# Antibody Substitutions Against a HEPN Domain-Containing Protein

Target, a bacterial HEPN domain-containing protein: MNKTASIEWLTIAYHDLKSAQILFEANHFTDSIGNDLQQAIEKILKSIFAFKNKKIPKTHNLYELYILTEGLQLQENEINILDTATEYLKEDRYPNPNYILPPKKEIKGVMEFAEELFNIVCNMLGINKKEVIDN

Starting Fv (heavy chain H: and light chain L:, each numbered sequentially; target residues take no prefix): VH: QVQLVQSGAEVKKPGASVKVSCKGSGYTFANYNIHWVRQAPGQRLEWIGEIIPFTDKTYYNQKFKGRVTLTVDISASTAYMELSSLRSEDTAVYYCARFTMGVLTGDSLDVWGQGTLVTVSS VL: DVVMTQSPLSLPVTPGEPASISCRSSQSLLDFNGVLTLNWYLQKPGQSPQLLIYGASNRASGVPDRFSGSGSGTDFTLKISRVEAEDVGVYYCMQTLEKPYTFGQGTKVEIK

Computed backbone of the complex, before any changes:
Amino acid sequence: MNKTASIEWLTIAYHDLKSAQILFEANHFTDSIGNDLQQAIEKILKSIFAFKNKKIPKTHNLYELYILTEGLQLQENEINILDTATEYLKEDRYPNPNYILPPKKEIKGVMEFAEELFNIVCNMLGINKKEVIDN
Amino acid sequence: QVQLVQSGAEVKKPGASVKVSCKGSGYTFANYNIHWVRQAPGQRLEWIGEIIPFTDKTYYNQKFKGRVTLTVDISASTAYMELSSLRSEDTAVYYCARFTMGVLTGDSLDVWGQGTLVTVSS
Amino acid sequence: DVVMTQSPLSLPVTPGEPASISCRSSQSLLDFNGVLTLNWYLQKPGQSPQLLIYGASNRASGVPDRFSGSGSGTDFTLKISRVEAEDVGVYYCMQTLEKPYTFGQGTKVEIK
């Protein structure tokens, strides 16, 4: 098991979480906050593959990442958040006039889940959060 | 609804052992740590230890190390605390609580069991 | 171990009046992440403790906004803007900076 590689992924996930928190407190645009949250959740999930020395899936679909972990168990409402957050990543450079910014209440809920997922994965991998935060 | 339900009150003699159970429901039991806290009559709350269900890793308050054992049965969504070599000063209400880490917002014990009174008397 | 000291230990209150409880720690509770590792709990008569405040100032779900927490470093305060009869019980601060986690002595709030 590769604890060092998983800590590296969790560290950059923590950076995205902190970015989302700072932007949320500043009442920043929710599409930007959502993008940071999608990235944080993706990196948290990818840390599990890094820990096991497995090939890291190259998908941004958070539900696909979740089911490939094989050991992580989430509740149905948490799984629904993965689907919601997957849509926050904007890979297309073209404006979409039909896109509606996520509501701030939805973003807060996703941010709370992302923080909790960080905790769940640290426990799963036997990683103390201080090892991640102190890096 | 997230809930922790503990086993019933116990009366023990000095030198005996007690095992208190704590059953979780309404959430994925394996995803959260369980902490144990006690409260002797008229005294402050006192942290006993924690257990991480995924790894069975435990951390004990040094005051209790050697006398306390924390275990879990994930398939039953149940945590257990066993305290051995009981003394009269171990008379207390024993609580289990679910631990929630907040890497951005702070850690807490967000859901508590109803408590289990353990009375140690000769 | 981090020592937590509350004052007052007994706080008789009149309903509708404000109340304030102080908690001091033997060392700073600010972690590397800038989080204040201080919680407040209420234990109502005959009940288990319930979380009121985490991170010094964040209200737990379902906690009325008359409860507020503040503080920095080693000095923390819980305020109740207008005390209600249901607020009676013993209030505890708790630190989560390092294990073993430790509680204050408790502050008994009761109607006078």
């Amino acid at each position: 098991m590769n604890k060092t590689a998983s800590i590296e992924w969790l560290t950059i996930a923590y950076h995205d979480l902190k970015s989302a928190q700072i932007l949320f407190e500043a009442n920043h645009f929710t599409d930007s906050i959502g993008n940071d949250l999608q990235q944080a959740i993706e990196k948290i999930l990818k840390s599990i593959f890094a820990f096991k020395n497995k090939k890291i899936p190259k998908t941004h679909n958070l539900y696909e990442l979740y089911i490939l972990t094989e050991g992580l168990q989430l509740q149905e409402n948490e799984i629904n958040i993965l689907d919601t957050a997957t849509e926050y990543l904007k890979e297309d450079r073209y404006p979409n006039p039909n896109y509606i910014l996520p509501p701030k209440k939805e973003i807060k809920g996703v941010m709370e889940f992302a923080e909790e997922l960080f905790n769940i994965v640290c426990n799963m991998l036997g990683i103390n959060k201080k090892e991640v935060i102190d890096n | 609804q997230v809930q922790l339900v503990q086993s019933g009150a116990e009366v023990k003699k000095p030198g005996a052992s007690v095992k208190v159970s704590c059953k979780g429901s309404g959430y994925t039991f394996a995803n959260y740590n369980i902490h144990w806290v006690r409260q002797a009559p008229g005294q402050r709350l006192e942290w006993i230890g924690e257990i991480i269900p995924f790894t069975d890793k435990t951390y004990y308050n040094q005051k209790f190390k050697g006398r306390v054992t924390l275990t879990v049965d994930i398939s039953a969504s149940t945590a257990y605390m066993e305290l051995s070599s009981l003394r009269s000063e171990d008379t207390a209400v024993y609580y289990c609580a679910r631990f929630t880490m907040g890497v951005l917002t702070g850690d807490s014990l967000d859901v508590w069991g109803q408590g289990t009174l353990v009375t140690v008397s000769s | 171990d981090v020592v937590m000291t509350q004052s007052p230990l007994s706080l008789p209150v009149t309903p509708g009046e404000p109340a304030s409880i102080s908690c001091r720690s033997s060392q700073s509770l600010l972690d590397f992440n800038g989080v204040l590792t201080l919680n407040w709990y209420l234990q109502k008569p005959g009940q288990s403790p319930q979380l009121l405040i985490y991170g010094a100032s964040n209200r737990a779900s379902g906690v009325p906004d008359r409860f507020s927490g503040s503080g920095s470093g080693t000095d923390f305060t819980l305020k109740i803007s207008r005390v209600e009869a249901e607020d009676v019980g013993v209030y505890y601060c708790m630190q989560t900076l390092e294990k073993p986690y430790t509680f204050g002595q408790g502050t008994k709030v009761e109607i006078k």

All structures and binding effects described here are computed, not measured.

## Mutant 1

Problem: How does H:F54L, in CDR-H2, compare with the starting design?

Solution: Predicted affinity is lower. H:Phe54 rests against Asn123 and Met124, whereas leucine keeps only Met124, suggesting that a ring covers this patch better. The hydrogen bond from L:Asn33 to Tyr14 also disappears. The start remains the working design, the best so far.

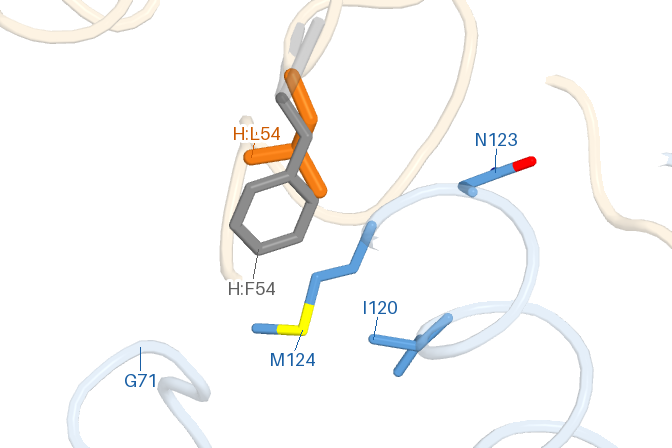
H:F54L near Asn123 and Met124, with the old side chain gray, the new one orange and target residues blue. The close-ups each come from a single predicted structure, whose polar contacts are dashed; the description keeps to bonds found in a majority of the models.

## Mutant 2

Problem: What does H:V103W do in CDR-H3?

Solution: It gives far lower predicted affinity and is dropped. H:Val103 sits among Tyr14, Phe118 and Ile133, its backbone hydrogen-bonded to Glu115. The mutant cannot be placed reliably on the target, perhaps because tryptophan is too bulky.

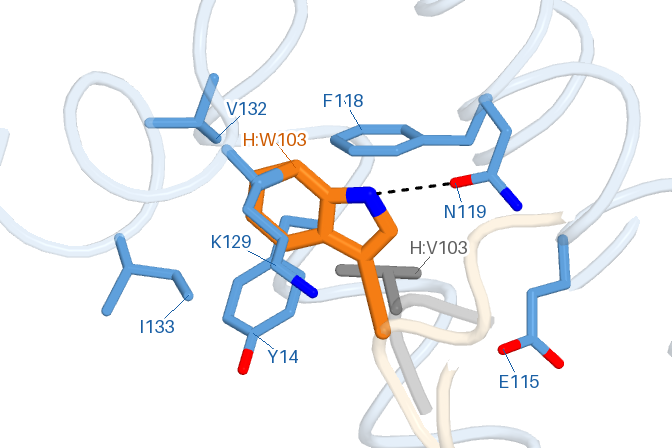
H:V103W with target Tyr14, Phe118 and Ile133.

## Mutant 3

Problem: How does the CDR-H1 pair H:T28S + H:N33Y fare?

Solution: Predicted affinity is much lower, so neither is kept. H:Thr28 touches Gln73 and hydrogen-bonds to Gln75, while H:Asn33 bonds to Asn123. The mutant's binding geometry is uncertain, and either substitution could be responsible.

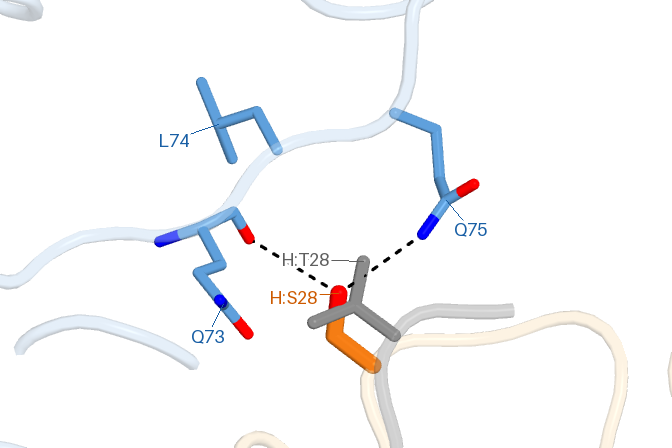
H:T28S with target Gln73, Leu74 and Gln75.

## Mutant 4

Problem: What follows from H:N31V in CDR-H1?

Solution: Far lower predicted affinity follows, and asparagine stays. H:Asn31 hydrogen-bonds to the Gln73 backbone and lies against Ile120. No dependable complex emerges with valine, possibly because its side chain cannot form that bond.

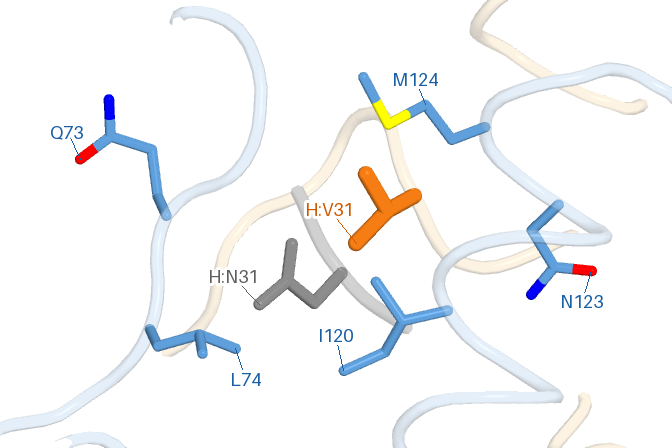
H:N31V with target Gln73 and Ile120.

## Mutant 5

Problem: What is the effect of H:L104G in CDR-H3?

Solution: Predicted affinity is far lower, so leucine is retained. H:Leu104 contacts Tyr14, Leu17, Lys18, Gln21 and Glu115, and its backbone bonds to the last two. Glycine probably gives up that packing and loosens the loop, though its position is unresolved.

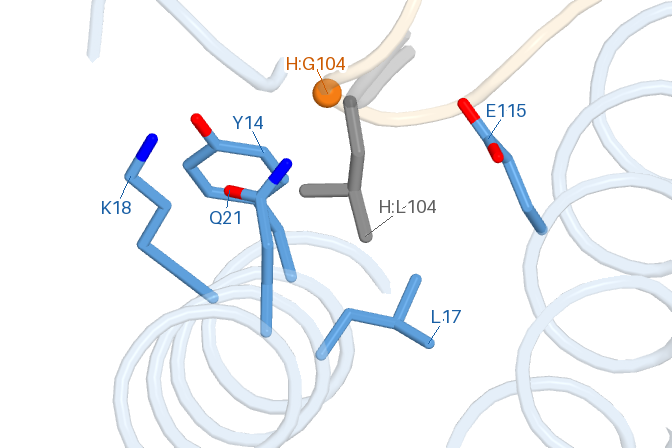
H:L104G overlaid on the working design's pose, near target Tyr14, Leu17 and Gln21.

## Mutant 6

Problem: How does H:M101E + H:L104Y change matters in CDR-H3?

Solution: The pair has much lower predicted affinity and is set aside. H:Met101 lies against Phe118, Asn119 and Lys129. Burying a charge there could be costly, as could crowding the H:Leu104 site, but no trustworthy structure distinguishes these explanations.

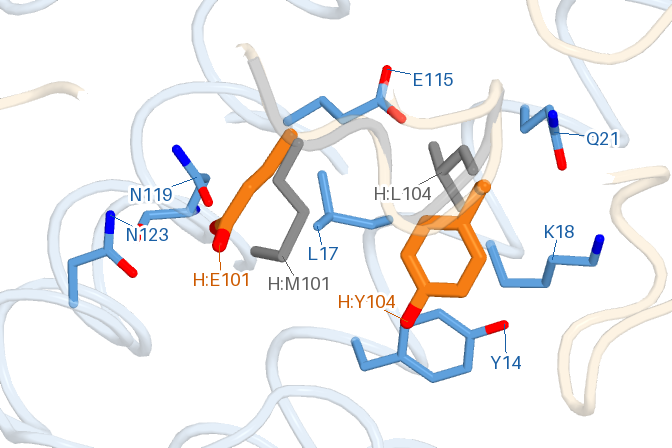
H:M101E + H:L104Y overlaid on the working design's pose, near target Tyr14, Gln21 and Asn119.

## Mutant 7

Problem: What happens with H:T28N + H:N31L?

Solution: Predicted affinity is far lower, and the working design stands. The original residues hydrogen-bond to the target loop carrying Gln73 and Gln75. Either substitution might disturb that arrangement; the mutant's own contacts are uncertain.

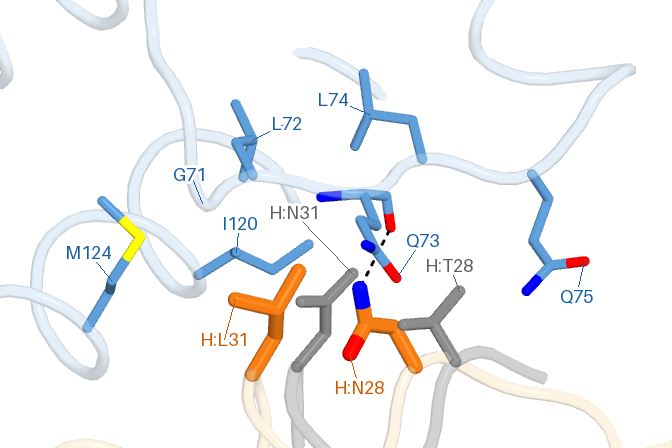
H:T28N + H:N31L with target Gln73, Gln75 and Ile120.

## Mutant 8

Problem: What does H:N31L do alone?

Solution: It yields far lower predicted affinity and is rejected. Even without H:T28N, the complex cannot be modelled confidently. Leucine, like valine, lacks asparagine's amide, which supports a role for the hydrogen bond to the Gln73 backbone.

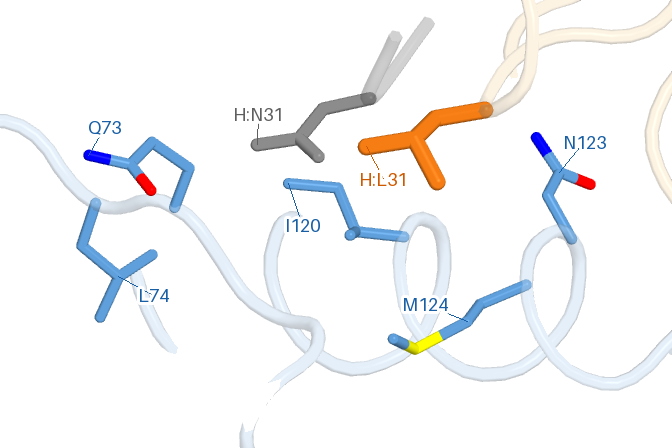
H:N31L with target Gln73 and Ile120.

## Mutant 9

Problem: How does H:V103Y + L:N33W, spanning CDR-H3 and CDR-L1, compare?

Solution: Its predicted affinity is much lower, and both are discarded. Both original residues touch Tyr14 and Ile133, and L:Asn33 hydrogen-bonds to Tyr14. The mutant has no reliable placement. Crowding would fit the H:V103W result, but the two effects cannot be separated.

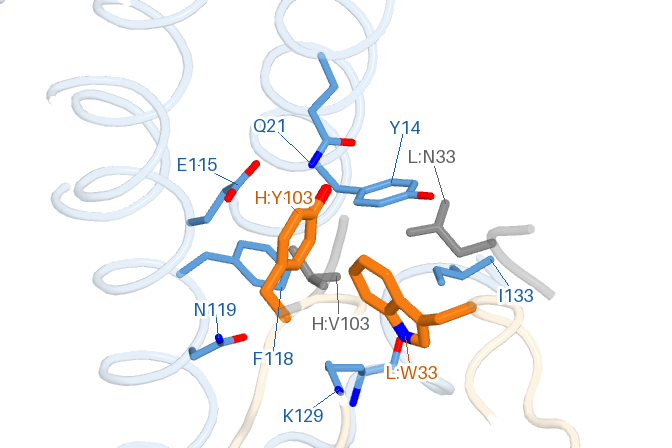
H:V103Y + L:N33W with target Tyr14, Phe118 and Ile133.

## Mutant 10

Problem: What comes of H:G102D in CDR-H3?

Solution: Predicted affinity is far lower, so aspartate is not adopted. H:Gly102 only grazes Glu115 and Lys129. A carboxylate here may be repelled by Glu115, although the modelled complex is too uncertain to show it.

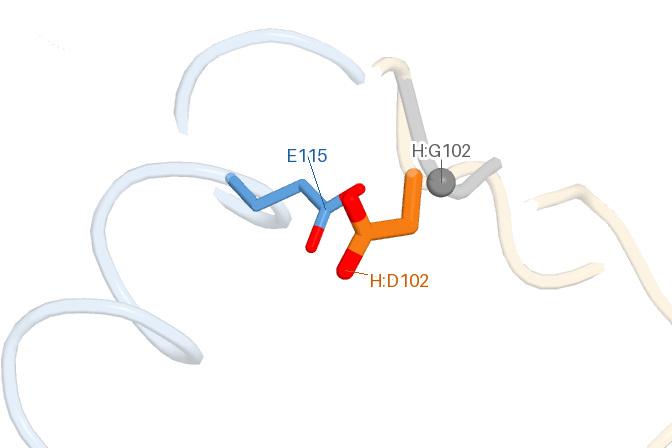
H:G102D overlaid on the working design's pose, beside target Glu115.

## Mutant 11

Problem: How does H:F54Y + H:M101Q fare?

Solution: Predicted affinity is higher, and both enter the working design. H:Tyr54 preserves the ring's contacts with Asn123 and Met124. H:Gln101 gives up methionine's packing against Phe118 and Lys129 but still touches Asn119, adding a hydrogen bond to Asn123 and another from its backbone to Asn119. These polar pairings may explain the gain, though neither substitution is tested alone.

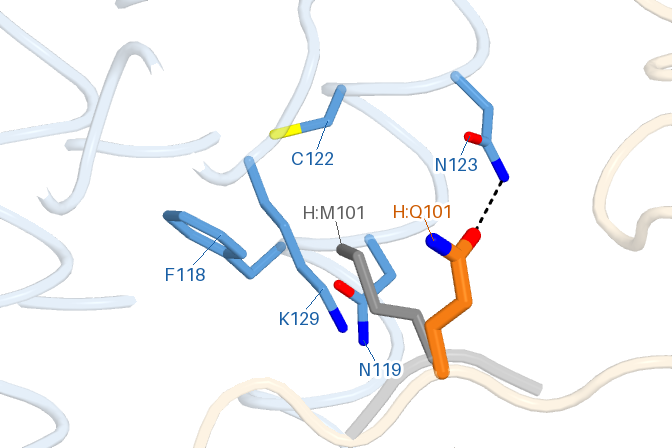
H:M101Q with target Phe118, Asn119, Asn123 and Lys129.

## Mutant 12

Problem: What is the effect of H:G102L?

Solution: Higher predicted affinity carries it into the working design. Where glycine scarcely reaches the target, leucine lies against Glu112, Glu115 and Glu116. It plausibly covers their methylene groups without the repulsion aspartate would bring. This apparently outweighs losses at H:Val103: its backbone bond to Glu115 and its contacts with Lys129 and Ile133.

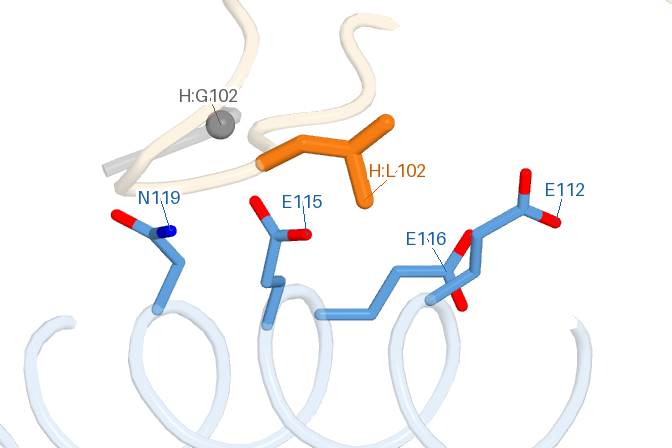
H:G102L with target Glu112, Glu115 and Glu116.

## Mutant 13

Problem: What happens with H:L104T + H:D107E in CDR-H3?

Solution: Predicted affinity is lower, so neither is carried forward. Threonine gains packing and a hydrogen bond with Glu115 but loses Tyr14 and the backbone bond to Gln21. H:Glu107 preserves aspartate's salt bridge to Lys129. Elsewhere, H:Tyr32 gains contact with Glu116 and H:Val103 regains its Glu115 bond, while H:Gln101 loses its bonds to Asn119 and Asn123. The losses seem to dominate, with neither substitution singled out.

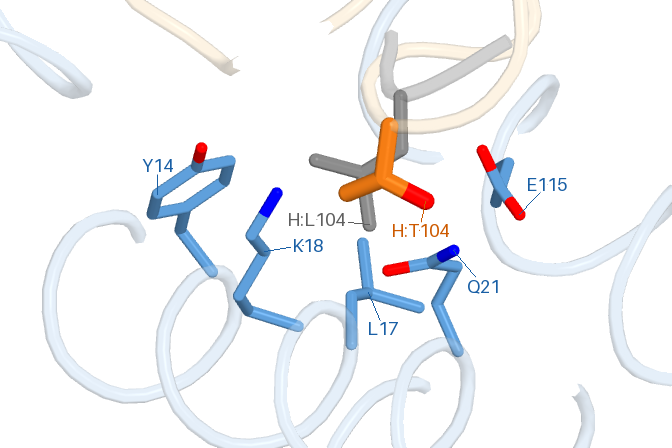
H:L104T with target Tyr14, Gln21 and Glu115.

## Mutant 14

Problem: How does H:Y54L compare with the working design?

Solution: It has lower predicted affinity, and tyrosine stays. Both residues touch Met124 here, so local contacts do not explain the difference. Farther away, L:Tyr54 gains a hydrogen bond to Glu112 and H:Gln101 loses its bond to Asn123. Together with Mutant 1, this suggests a preference for an aromatic ring.

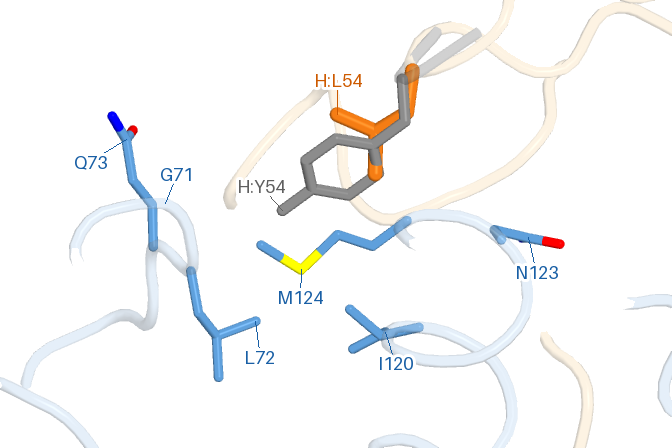
H:Y54L with target Asn123 and Met124.

## Mutant 15

Problem: What does H:L104W do?

Solution: Predicted affinity is far lower, so leucine remains. Tryptophan still contacts Tyr14, Leu17, Lys18 and Gln21, and adds packing on Glu115. The backbone bond to Glu115 survives, but the one to Gln21 is lost. Contacts alone hardly explain so large a drop; the bulky ring may fit poorly.

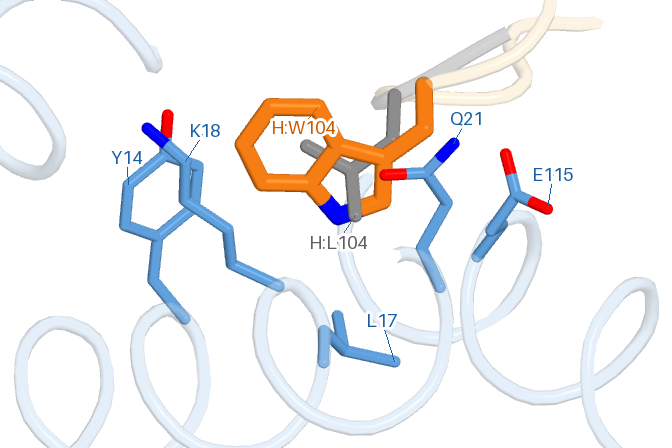
H:L104W with target Tyr14, Leu17, Lys18 and Gln21.

## Mutant 16

Problem: What follows from H:T100K in CDR-H3?

Solution: Predicted affinity is higher, and lysine joins the working design. Both side chains touch Glu116, and H:Tyr32 now packs against it too. A positive charge may complement this acidic patch, although no salt bridge appears.

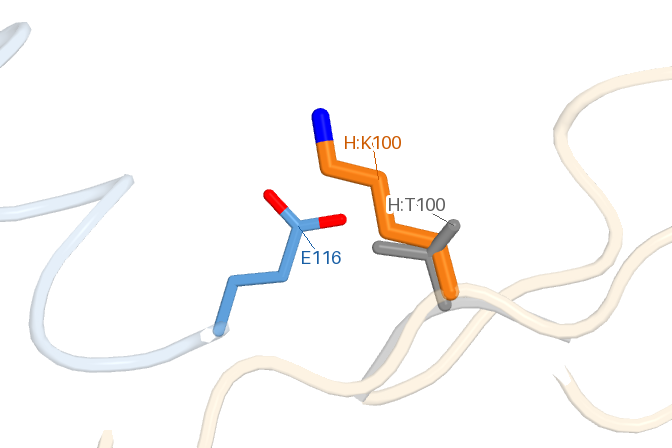
H:T100K with target Glu116.

## The final design

Mutant 16, carrying H:F54Y + H:T100K + H:M101Q + H:G102L, is the best overall. Its predicted affinity is far higher than the start's, and its interface is modelled with confidence.

Final sequence: VH: QVQLVQSGAEVKKPGASVKVSCKGSGYTFANYNIHWVRQAPGQRLEWIGEIIPYTDKTYYNQKFKGRVTLTVDISASTAYMELSSLRSEDTAVYYCARFKQLVLTGDSLDVWGQGTLVTVSS VL: DVVMTQSPLSLPVTPGEPASISCRSSQSLLDFNGVLTLNWYLQKPGQSPQLLIYGASNRASGVPDRFSGSGSGTDFTLKISRVEAEDVGVYYCMQTLEKPYTFGQGTKVEIK

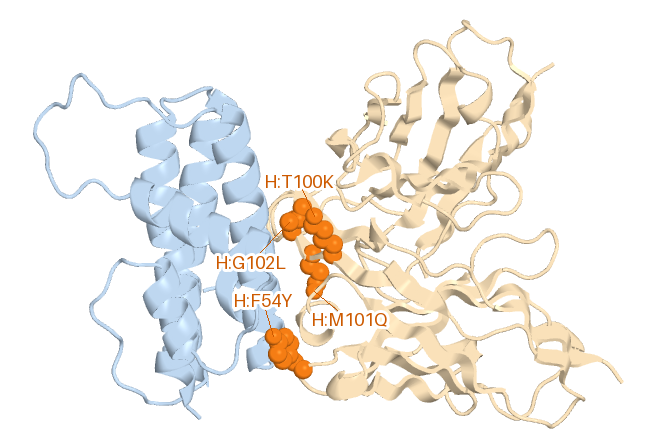
The final complex, with the target pale blue, the binder pale orange and side chains that differ from the start as orange spheres.

## What this target wants

CDR-H3 carries much of the modelled interface. Facing the acidic helix surface of Glu112, Glu115 and Glu116, the predictions favor positively charged H:Lys100 and nonpolar H:Leu102. Around Tyr14 and Phe118, they favor the medium-sized aliphatic residues H:Val103 and H:Leu104. Near Asn119, Asn123 and Met124, they favor the amide of H:Gln101 combined with aromatic H:Tyr54, and at the Gln73 backbone, a hydrogen-bonding H:Asn31.

Supporting polar contacts, none tested alone, link H:Thr28 to Gln73 and Gln75, H:Tyr32 to Glu116, H:Thr105 to Glu115, H:Asp107 to Lys129 and L:Asn33 to Tyr14. L:Phe32 adds packing against Lys130 and Ile133.

The predictions argue against aliphatic replacements at H:31, leucine at H:54, negative charge at H:102, a bulky ring at H:103, and anything much smaller or larger than leucine at H:104.